Editing a nanobody against MafB

The starting design was a 126-residue nanobody that met the bacterial protein MafB with all three CDR loops. Structures and outcomes here come from prediction, not from measurement.

Target: MPEKTVVNQPVGLGSTGRTIPNNLNEKLAMEQALSNPAVGRSLDIPMTDSRWPASDGWVKMSQNINGIEIHYLRNTNTGAVDDFKFK

Starting design: QVQLVESGGGLVQPGGSLRLSCAASGSISIIIRMGWYRQAPGKQRELVAHILLFGTTKYADSVKGRFTISRDNAKNTVYLQMNSLKPEDTAVYYCNEKALRYDSRGFYYPLDDDSWGQGTQVTVSS

Predicted starting complex, target first:
Amino acid sequence: MPEKTVVNQPVGLGSTGRTIPNNLNEKLAMEQALSNPAVGRSLDIPMTDSRWPASDGWVKMSQNINGIEIHYLRNTNTGAVDDFKFK
Amino acid sequence: QVQLVESGGGLVQPGGSLRLSCAASGSISIIIRMGWYRQAPGKQRELVAHILLFGTTKYADSVKGRFTISRDNAKNTVYLQMNSLKPEDTAVYYCNEKALRYDSRGFYYPLDDDSWGQGTQVTVSS
Repeated sequence: MPEKTVVNQPVGLGSTGRTIPNNLNEKLAMEQALSNPAVGRSLDIPMTDSRWPASDGWVKMSQNINGIEIHYLRNTNTGAVDDFKFK
Repeated sequence: QVQLVESGGGLVQPGGSLRLSCAASGSISIIIRMGWYRQAPGKQRELVAHILLFGTTKYADSVKGRFTISRDNAKNTVYLQMNSLKPEDTAVYYCNEKALRYDSRGFYYPLDDDSWGQGTQVTVSS
């Protein structure tokens, strides 16, 4: 998998999925999700990865933009974000 | 906070060229969008051009074919090459960016508002 040939900027530390957009719609959707992460919806899915403990305030988030589903993590105590990926 | 430093403005004759630069200083970030807006006296600020994280560009109709935006992500710098300048291009040009800020723990924080430069005057006059 030629990950390094297309990645100039990571869209989140420790990403657990695809971060490279395949088309214009995905490029625009990821830009929009990165621009305004607070407006996503919380997913009722437990945090199981110790890099982002629920006890620290981490929750799973989702935005759907033009049919493109993007998941990421948000810390409800600090407003930090991480792990943006396409679904 | 982020400091945006513009350079390259000035006085030029119609038909001339200028190259604007805008460098972001401060902590490392993911810069989602960088761009240029302009405001002439008595007018609303308008988008001139922007360039997104993945390289997609947008231009105002009035500058298409004359202006070219580019970005250097390693330097957090955006450039605006302005050719075939007209008196109607006279305005203060503002650098703008939308970014997530990276902290020492390796997480990103959204900023509440876009960052703006102080502006650089472009005057096109014979």

Numbering runs sequentially along each chain, without an antibody scheme. Binder Ile32, Leu52, Phe54 and Thr56 lay along a target helix spanning Leu24 to Ser35, and binder Arg33 formed a salt bridge with its Glu31. In CDR3, Phe107 rested against target Trp58 and Asp82, while Tyr108 paired backbones with target Val81.

The first design changed isoleucine 32 to arginine and phenylalanine 107 to tryptophan, which badly hurt predicted binding. No reliable pose emerged. A charge beside target Leu34 or a bulkier ring beside target Trp58 could have been responsible.

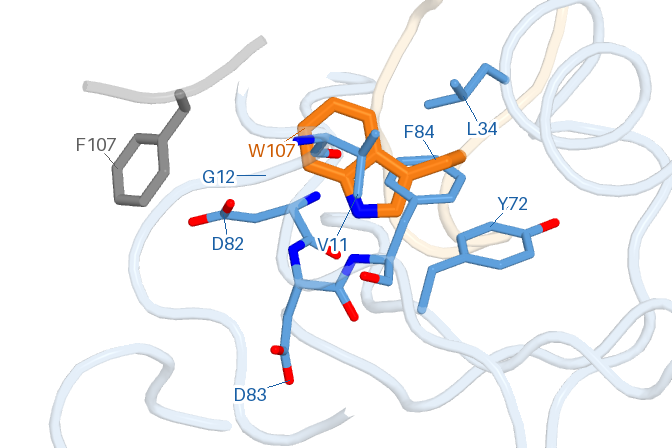
Phenylalanine 107 to tryptophan, overlaid on the parent's pose near target Asp82 and Phe84, with the old side chain gray, the new orange and target residues blue. Each close-up shows one of several predicted models, with close polar atoms joined by dashes; the text counts only contacts that most of the models share.

When leucine 53 to phenylalanine, threonine 56 to alanine and leucine 100 to arginine were modeled, the complex was greatly destabilized. Both leucines had only grazed target Leu34, and the threonine had touched target Leu24. Without a dependable pose, the cause stayed unclear.

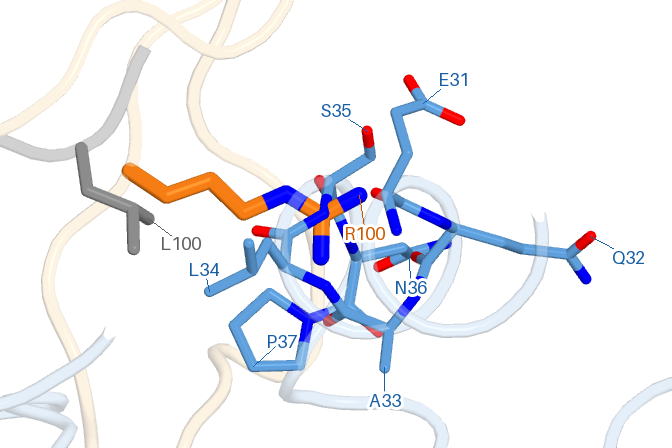
Leucine 100 to arginine, overlaid on the parent's pose near target Leu34 and Ser35.

With threonine 56 to isoleucine, phenylalanine 107 to tyrosine and tyrosine 109 to leucine, the predicted grip tightened. The pose shifted, and Ile56 reached target Lys27 and Leu28 as well as Leu24. Tyr107 added target Leu13, Trp52 and a hydrogen bond to the Arg51 backbone, while Leu109 kept only target Ala80. Either expanded set of contacts could explain the gain. This design became the parent.

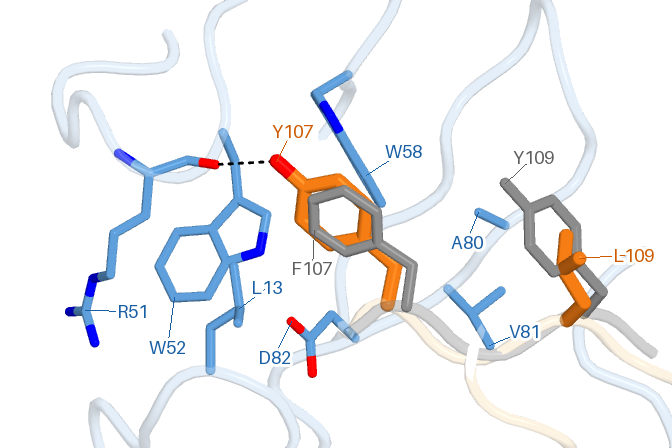
Phenylalanine 107 to tyrosine and tyrosine 109 to leucine, with target Arg51, Trp52, Trp58 and Ala80.

Isoleucine 30 to arginine with isoleucine 56 to threonine was predicted to lower affinity. Position 30 made little contact either way, but Thr56 gave up target Leu24 and Lys27. A salt bridge from binder Arg105 to target Asp56 also disappeared.

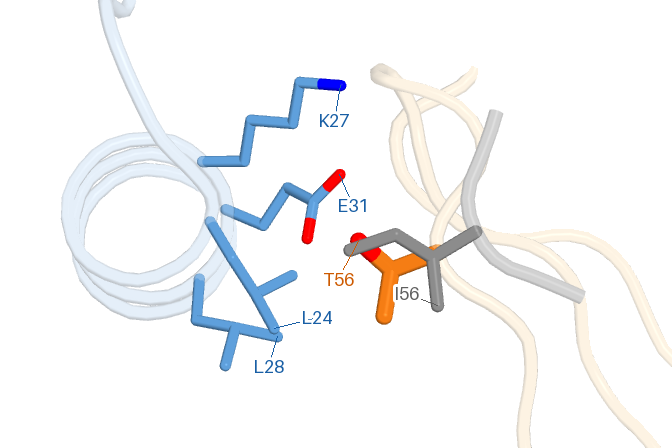
Isoleucine 56 to threonine, with target Leu24, Lys27 and Leu28.

For leucine 52 to alanine, isoleucine 56 to threonine and tyrosine 102 to valine, expected binding was stronger than the parent's. Ala52 still touched target Glu31, and position 102 had no lasting contact before or after. This time Thr56 kept target Lys27 and Leu28 and hydrogen-bonded to Glu31, perhaps because the smaller alanine left room. All three edits were carried forward.

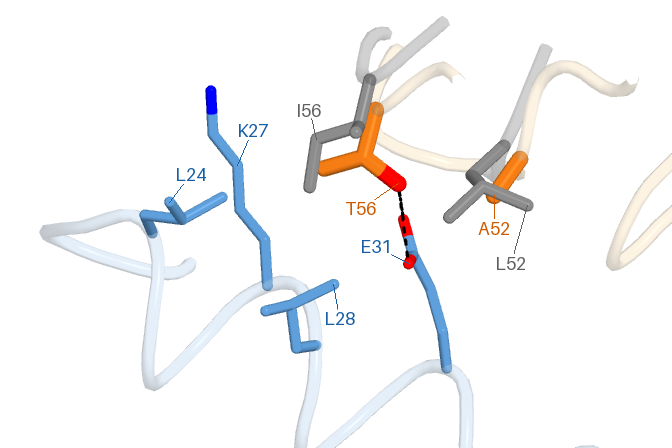
Isoleucine 56 to threonine and leucine 52 to alanine, with target Lys27, Leu28 and Glu31.

With isoleucine 30 to leucine and threonine 56 to isoleucine, the modeled interaction gained strength. In a shifted pose, Leu30 found target Leu34, whereas Ile30 had lacked a steady partner. Ile56 traded the hydrogen bond for renewed contact with target Leu24. Covering more of the helix's hydrophobic surface probably helped, and this design became the parent.

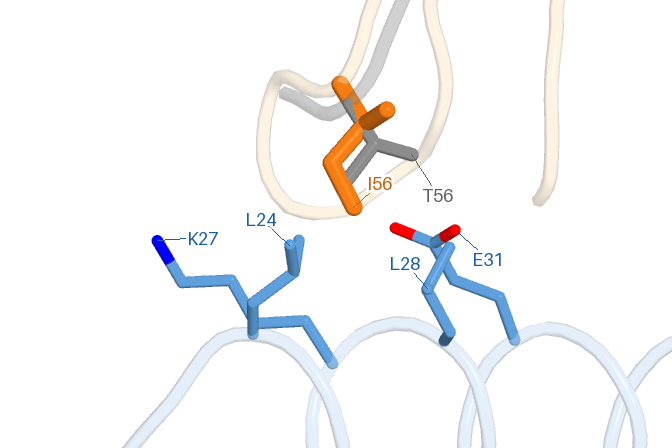
Threonine 56 to isoleucine, with target Leu24, Lys27, Leu28 and Glu31.

Arginine 33 to glutamine, phenylalanine 54 to leucine and isoleucine 56 to leucine together hurt computed binding severely. Arg33 had by now only been brushing the target. As the pose moved, Leu54 lost target Pro21 and Met30, and Leu56 lost target Lys27, suggesting that shape mattered as well as hydrophobicity.

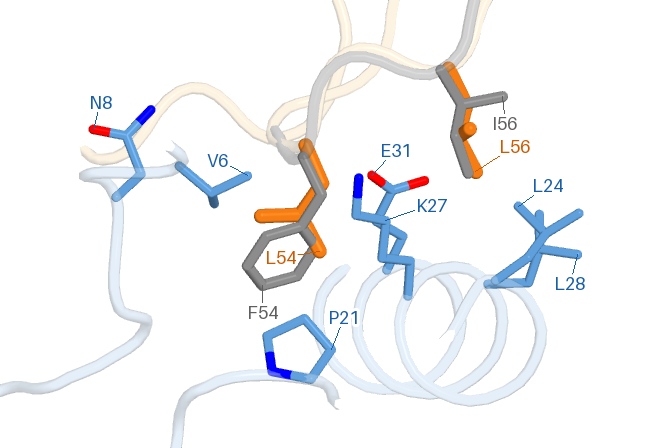
Phenylalanine 54 to leucine and isoleucine 56 to leucine, with target Pro21, Leu24 and Lys27.

Modeling serine 27 to aspartate, leucine 109 to tryptophan and proline 110 to arginine left the complex far less stable. Position 27 stayed out of contact, and Trp109 gained a backbone hydrogen bond with target Val81. However, Arg110 abandoned the proline's seat on target Pro37 and Val81, the pose changed, and binder Tyr107 lost target Arg51 and Trp52.

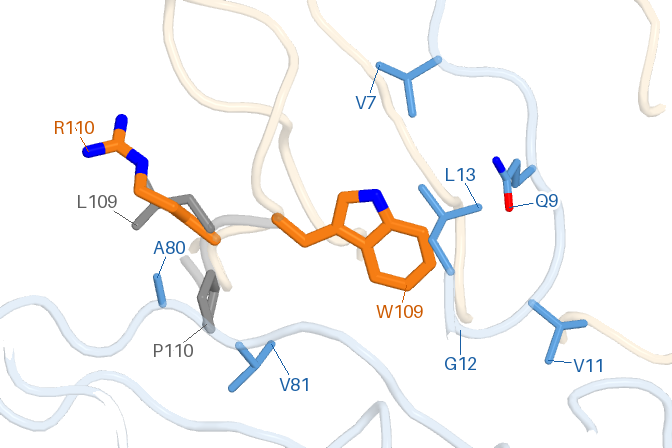
Leucine 109 to tryptophan and proline 110 to arginine near target Ala80 and Val81, with the parent overlaid on the new pose.

After serine 29 to glycine, leucine 53 to histidine and phenylalanine 54 to tryptophan, the predicted grip loosened. The serine had made little contact, but His53 let go of target Pro10. Trp54 kept most of the phenylalanine's neighbors yet lost target Glu31, including a backbone hydrogen bond. The larger ring may have contributed to the accompanying shift in pose.

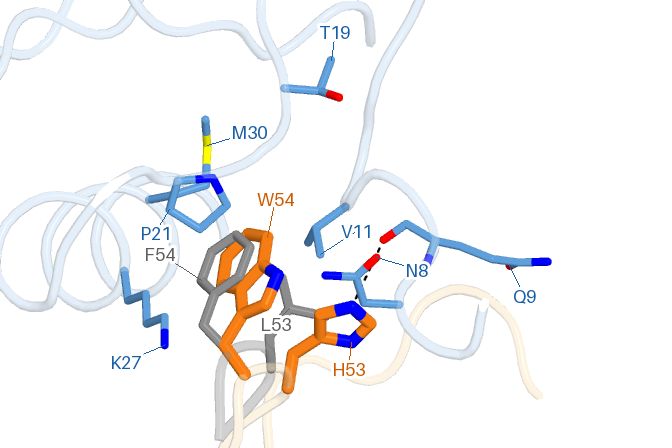
Phenylalanine 54 to tryptophan and leucine 53 to histidine, with target Pro21, Lys27 and Met30.

The design with arginine 33 to asparagine, tyrosine 107 to methionine and leucine 109 to lysine had much lower predicted affinity. Asn33 and Lys109 made hydrogen bonds to target Glu31 and the Thr78 backbone, respectively. These apparently could not offset Met107 losing target Arg51 and Trp52, along with lost packing at binder Leu30, Ala52 and Tyr108.

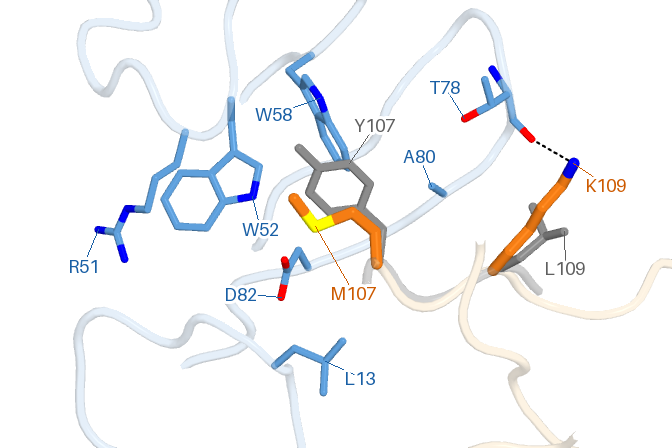
Tyrosine 107 to methionine and leucine 109 to lysine, with target Arg51, Trp52 and Thr78.

For serine 29 to valine, leucine 30 to methionine and tyrosine 107 to histidine, expected binding was far weaker than the parent's. Val29 remained peripheral, and Met30 added target Val11. His107, however, held only target Trp58, so its smaller ring probably could not span the site. Binder Arg105 also lost its salt bridge.

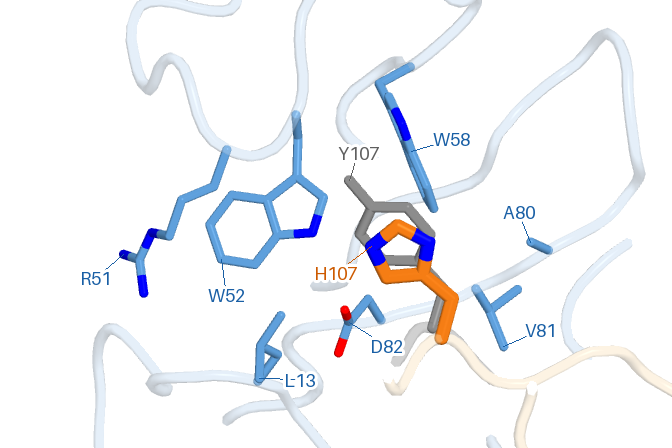
Tyrosine 107 to histidine, with target Arg51, Trp52, Trp58 and Asp82.

With leucine 53 to asparagine, glycine 106 to tyrosine and proline 110 to serine, the computed interaction lost much of its strength. The binder could not be placed reliably. Polar side chains had replaced nonpolar ones facing target Pro10, Pro37 and Val81, and removing the glycine may have strained CDR3.

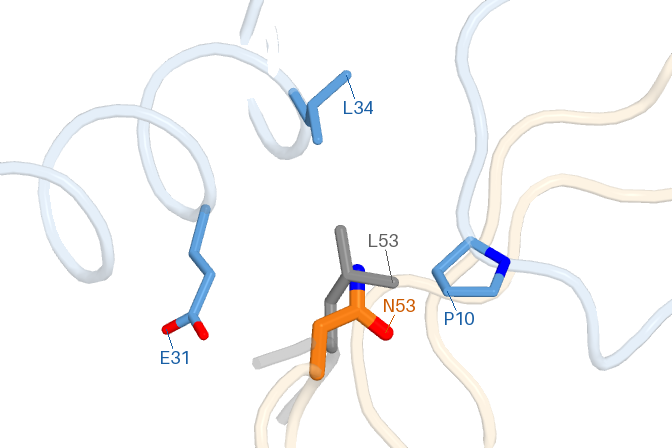
Leucine 53 to asparagine, overlaid on the parent's pose near target Pro10, Glu31 and Leu34.

Alanine 52 to lysine with tyrosine 107 to methionine hurt predicted binding. In a shifted pose, Lys52 lay against target Glu31 without forming a salt bridge. Met107, lacking both ring and hydroxyl, again missed target Trp52 and Arg51.

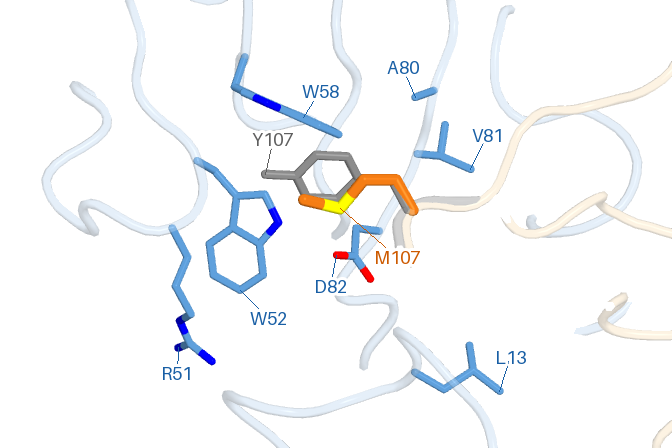
Tyrosine 107 to methionine, with target Arg51, Trp52 and Trp58.

When tyrosine 107 to phenylalanine and proline 110 to aspartate were modeled, the complex was strongly destabilized. Phe107 preserved the ring's packing but lost the hydrogen bond to target Arg51, and binder Arg105 lost its salt bridge. Asp110 lost target Val81 and put a charge against target Pro37, so the missing hydroxyl could not be singled out.

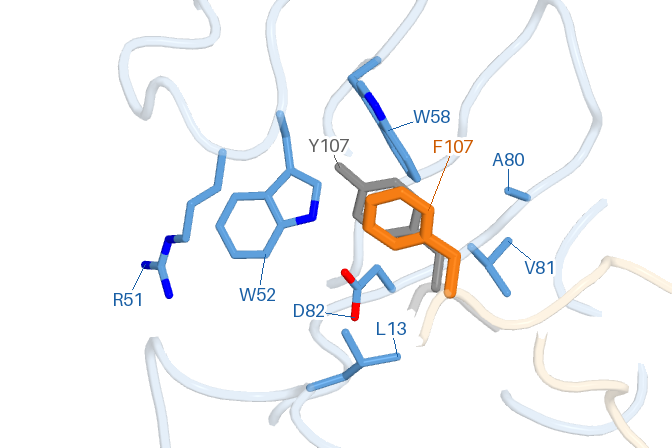
Tyrosine 107 to phenylalanine, with target Arg51, Trp52 and Trp58.

With leucine 53 to tyrosine, phenylalanine 54 to threonine and glycine 106 to aspartate, the predicted grip loosened sharply. There was no trustworthy pose to inspect, though threonine seemed too small to replace a ring that had touched target Pro21, Lys27, Met30 and Glu31.

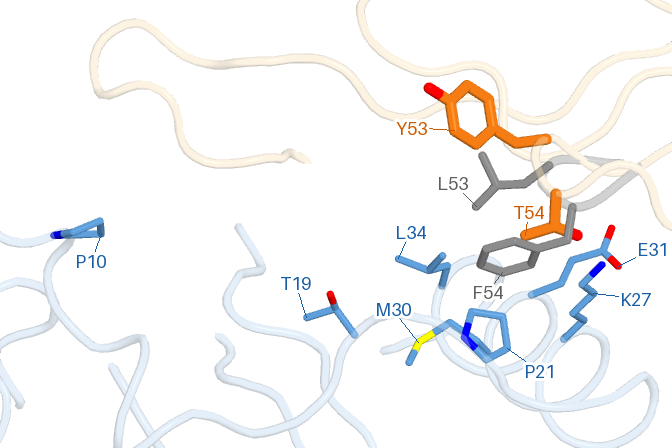
Phenylalanine 54 to threonine and leucine 53 to tyrosine, overlaid on the parent's pose near target Pro10, Pro21 and Met30.

Isoleucine 32 to proline, glycine 55 to serine and tyrosine 108 to threonine were predicted to lower affinity greatly. The new contacts were uncertain. In the parent, Gly55 had skimmed target Glu31, Ile32 had covered target Leu34 and Ser35, and Tyr108 had engaged target Val11, Gly12, Leu13 and Val81. Proline may have distorted CDR1, and threonine lacked the tyrosine's reach.

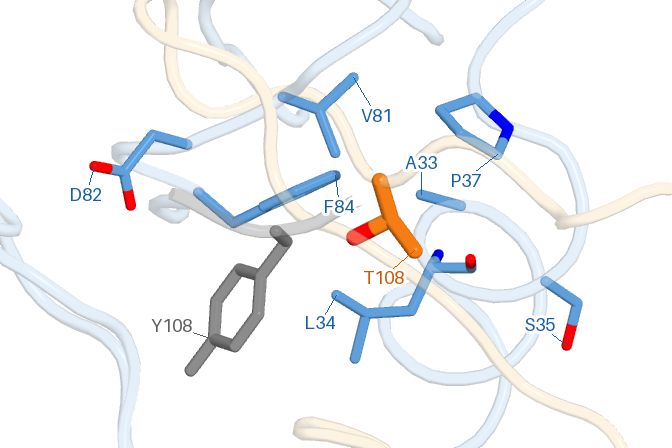
Tyrosine 108 to threonine, overlaid on the parent's pose near target Leu34 and Val81.

The best design was the sixth, predicted to bind far better than the start. It carried isoleucine 30 to leucine, leucine 52 to alanine, threonine 56 to isoleucine, tyrosine 102 to valine, phenylalanine 107 to tyrosine and tyrosine 109 to leucine.

Final design: QVQLVESGGGLVQPGGSLRLSCAASGSISLIIRMGWYRQAPGKQRELVAHIALFGITKYADSVKGRFTISRDNAKNTVYLQMNSLKPEDTAVYYCNEKALRVDSRGYYLPLDDDSWGQGTQVTVSS

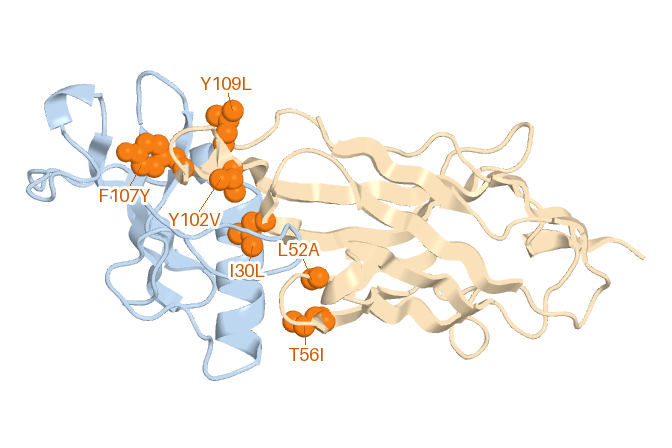
The final complex, with the target pale blue, the binder pale orange and side chains that differ from the start as orange spheres.

Overall, the predictions favored well-fitted nonpolar side chains along the MafB helix: binder Leu30 and Ile32 on target Leu34, a small Ala52 beside target Glu31, Phe54 against target Pro21 and Met30, and Ile56 over target Leu24 and Leu28, although threonine served there in one setting. In CDR3 they favored Tyr107, offering a ring for the target's tryptophans and a hydroxyl for its Arg51 backbone, along with Tyr108 and Pro110 around target Val81 and a positive Arg105 opposite target Asp56. They disfavored designs that resized Phe54, replaced Tyr107, or put polar or charged residues at binder positions 53 and 110. Since every design combined edits, these preferences for individual positions remain inferences.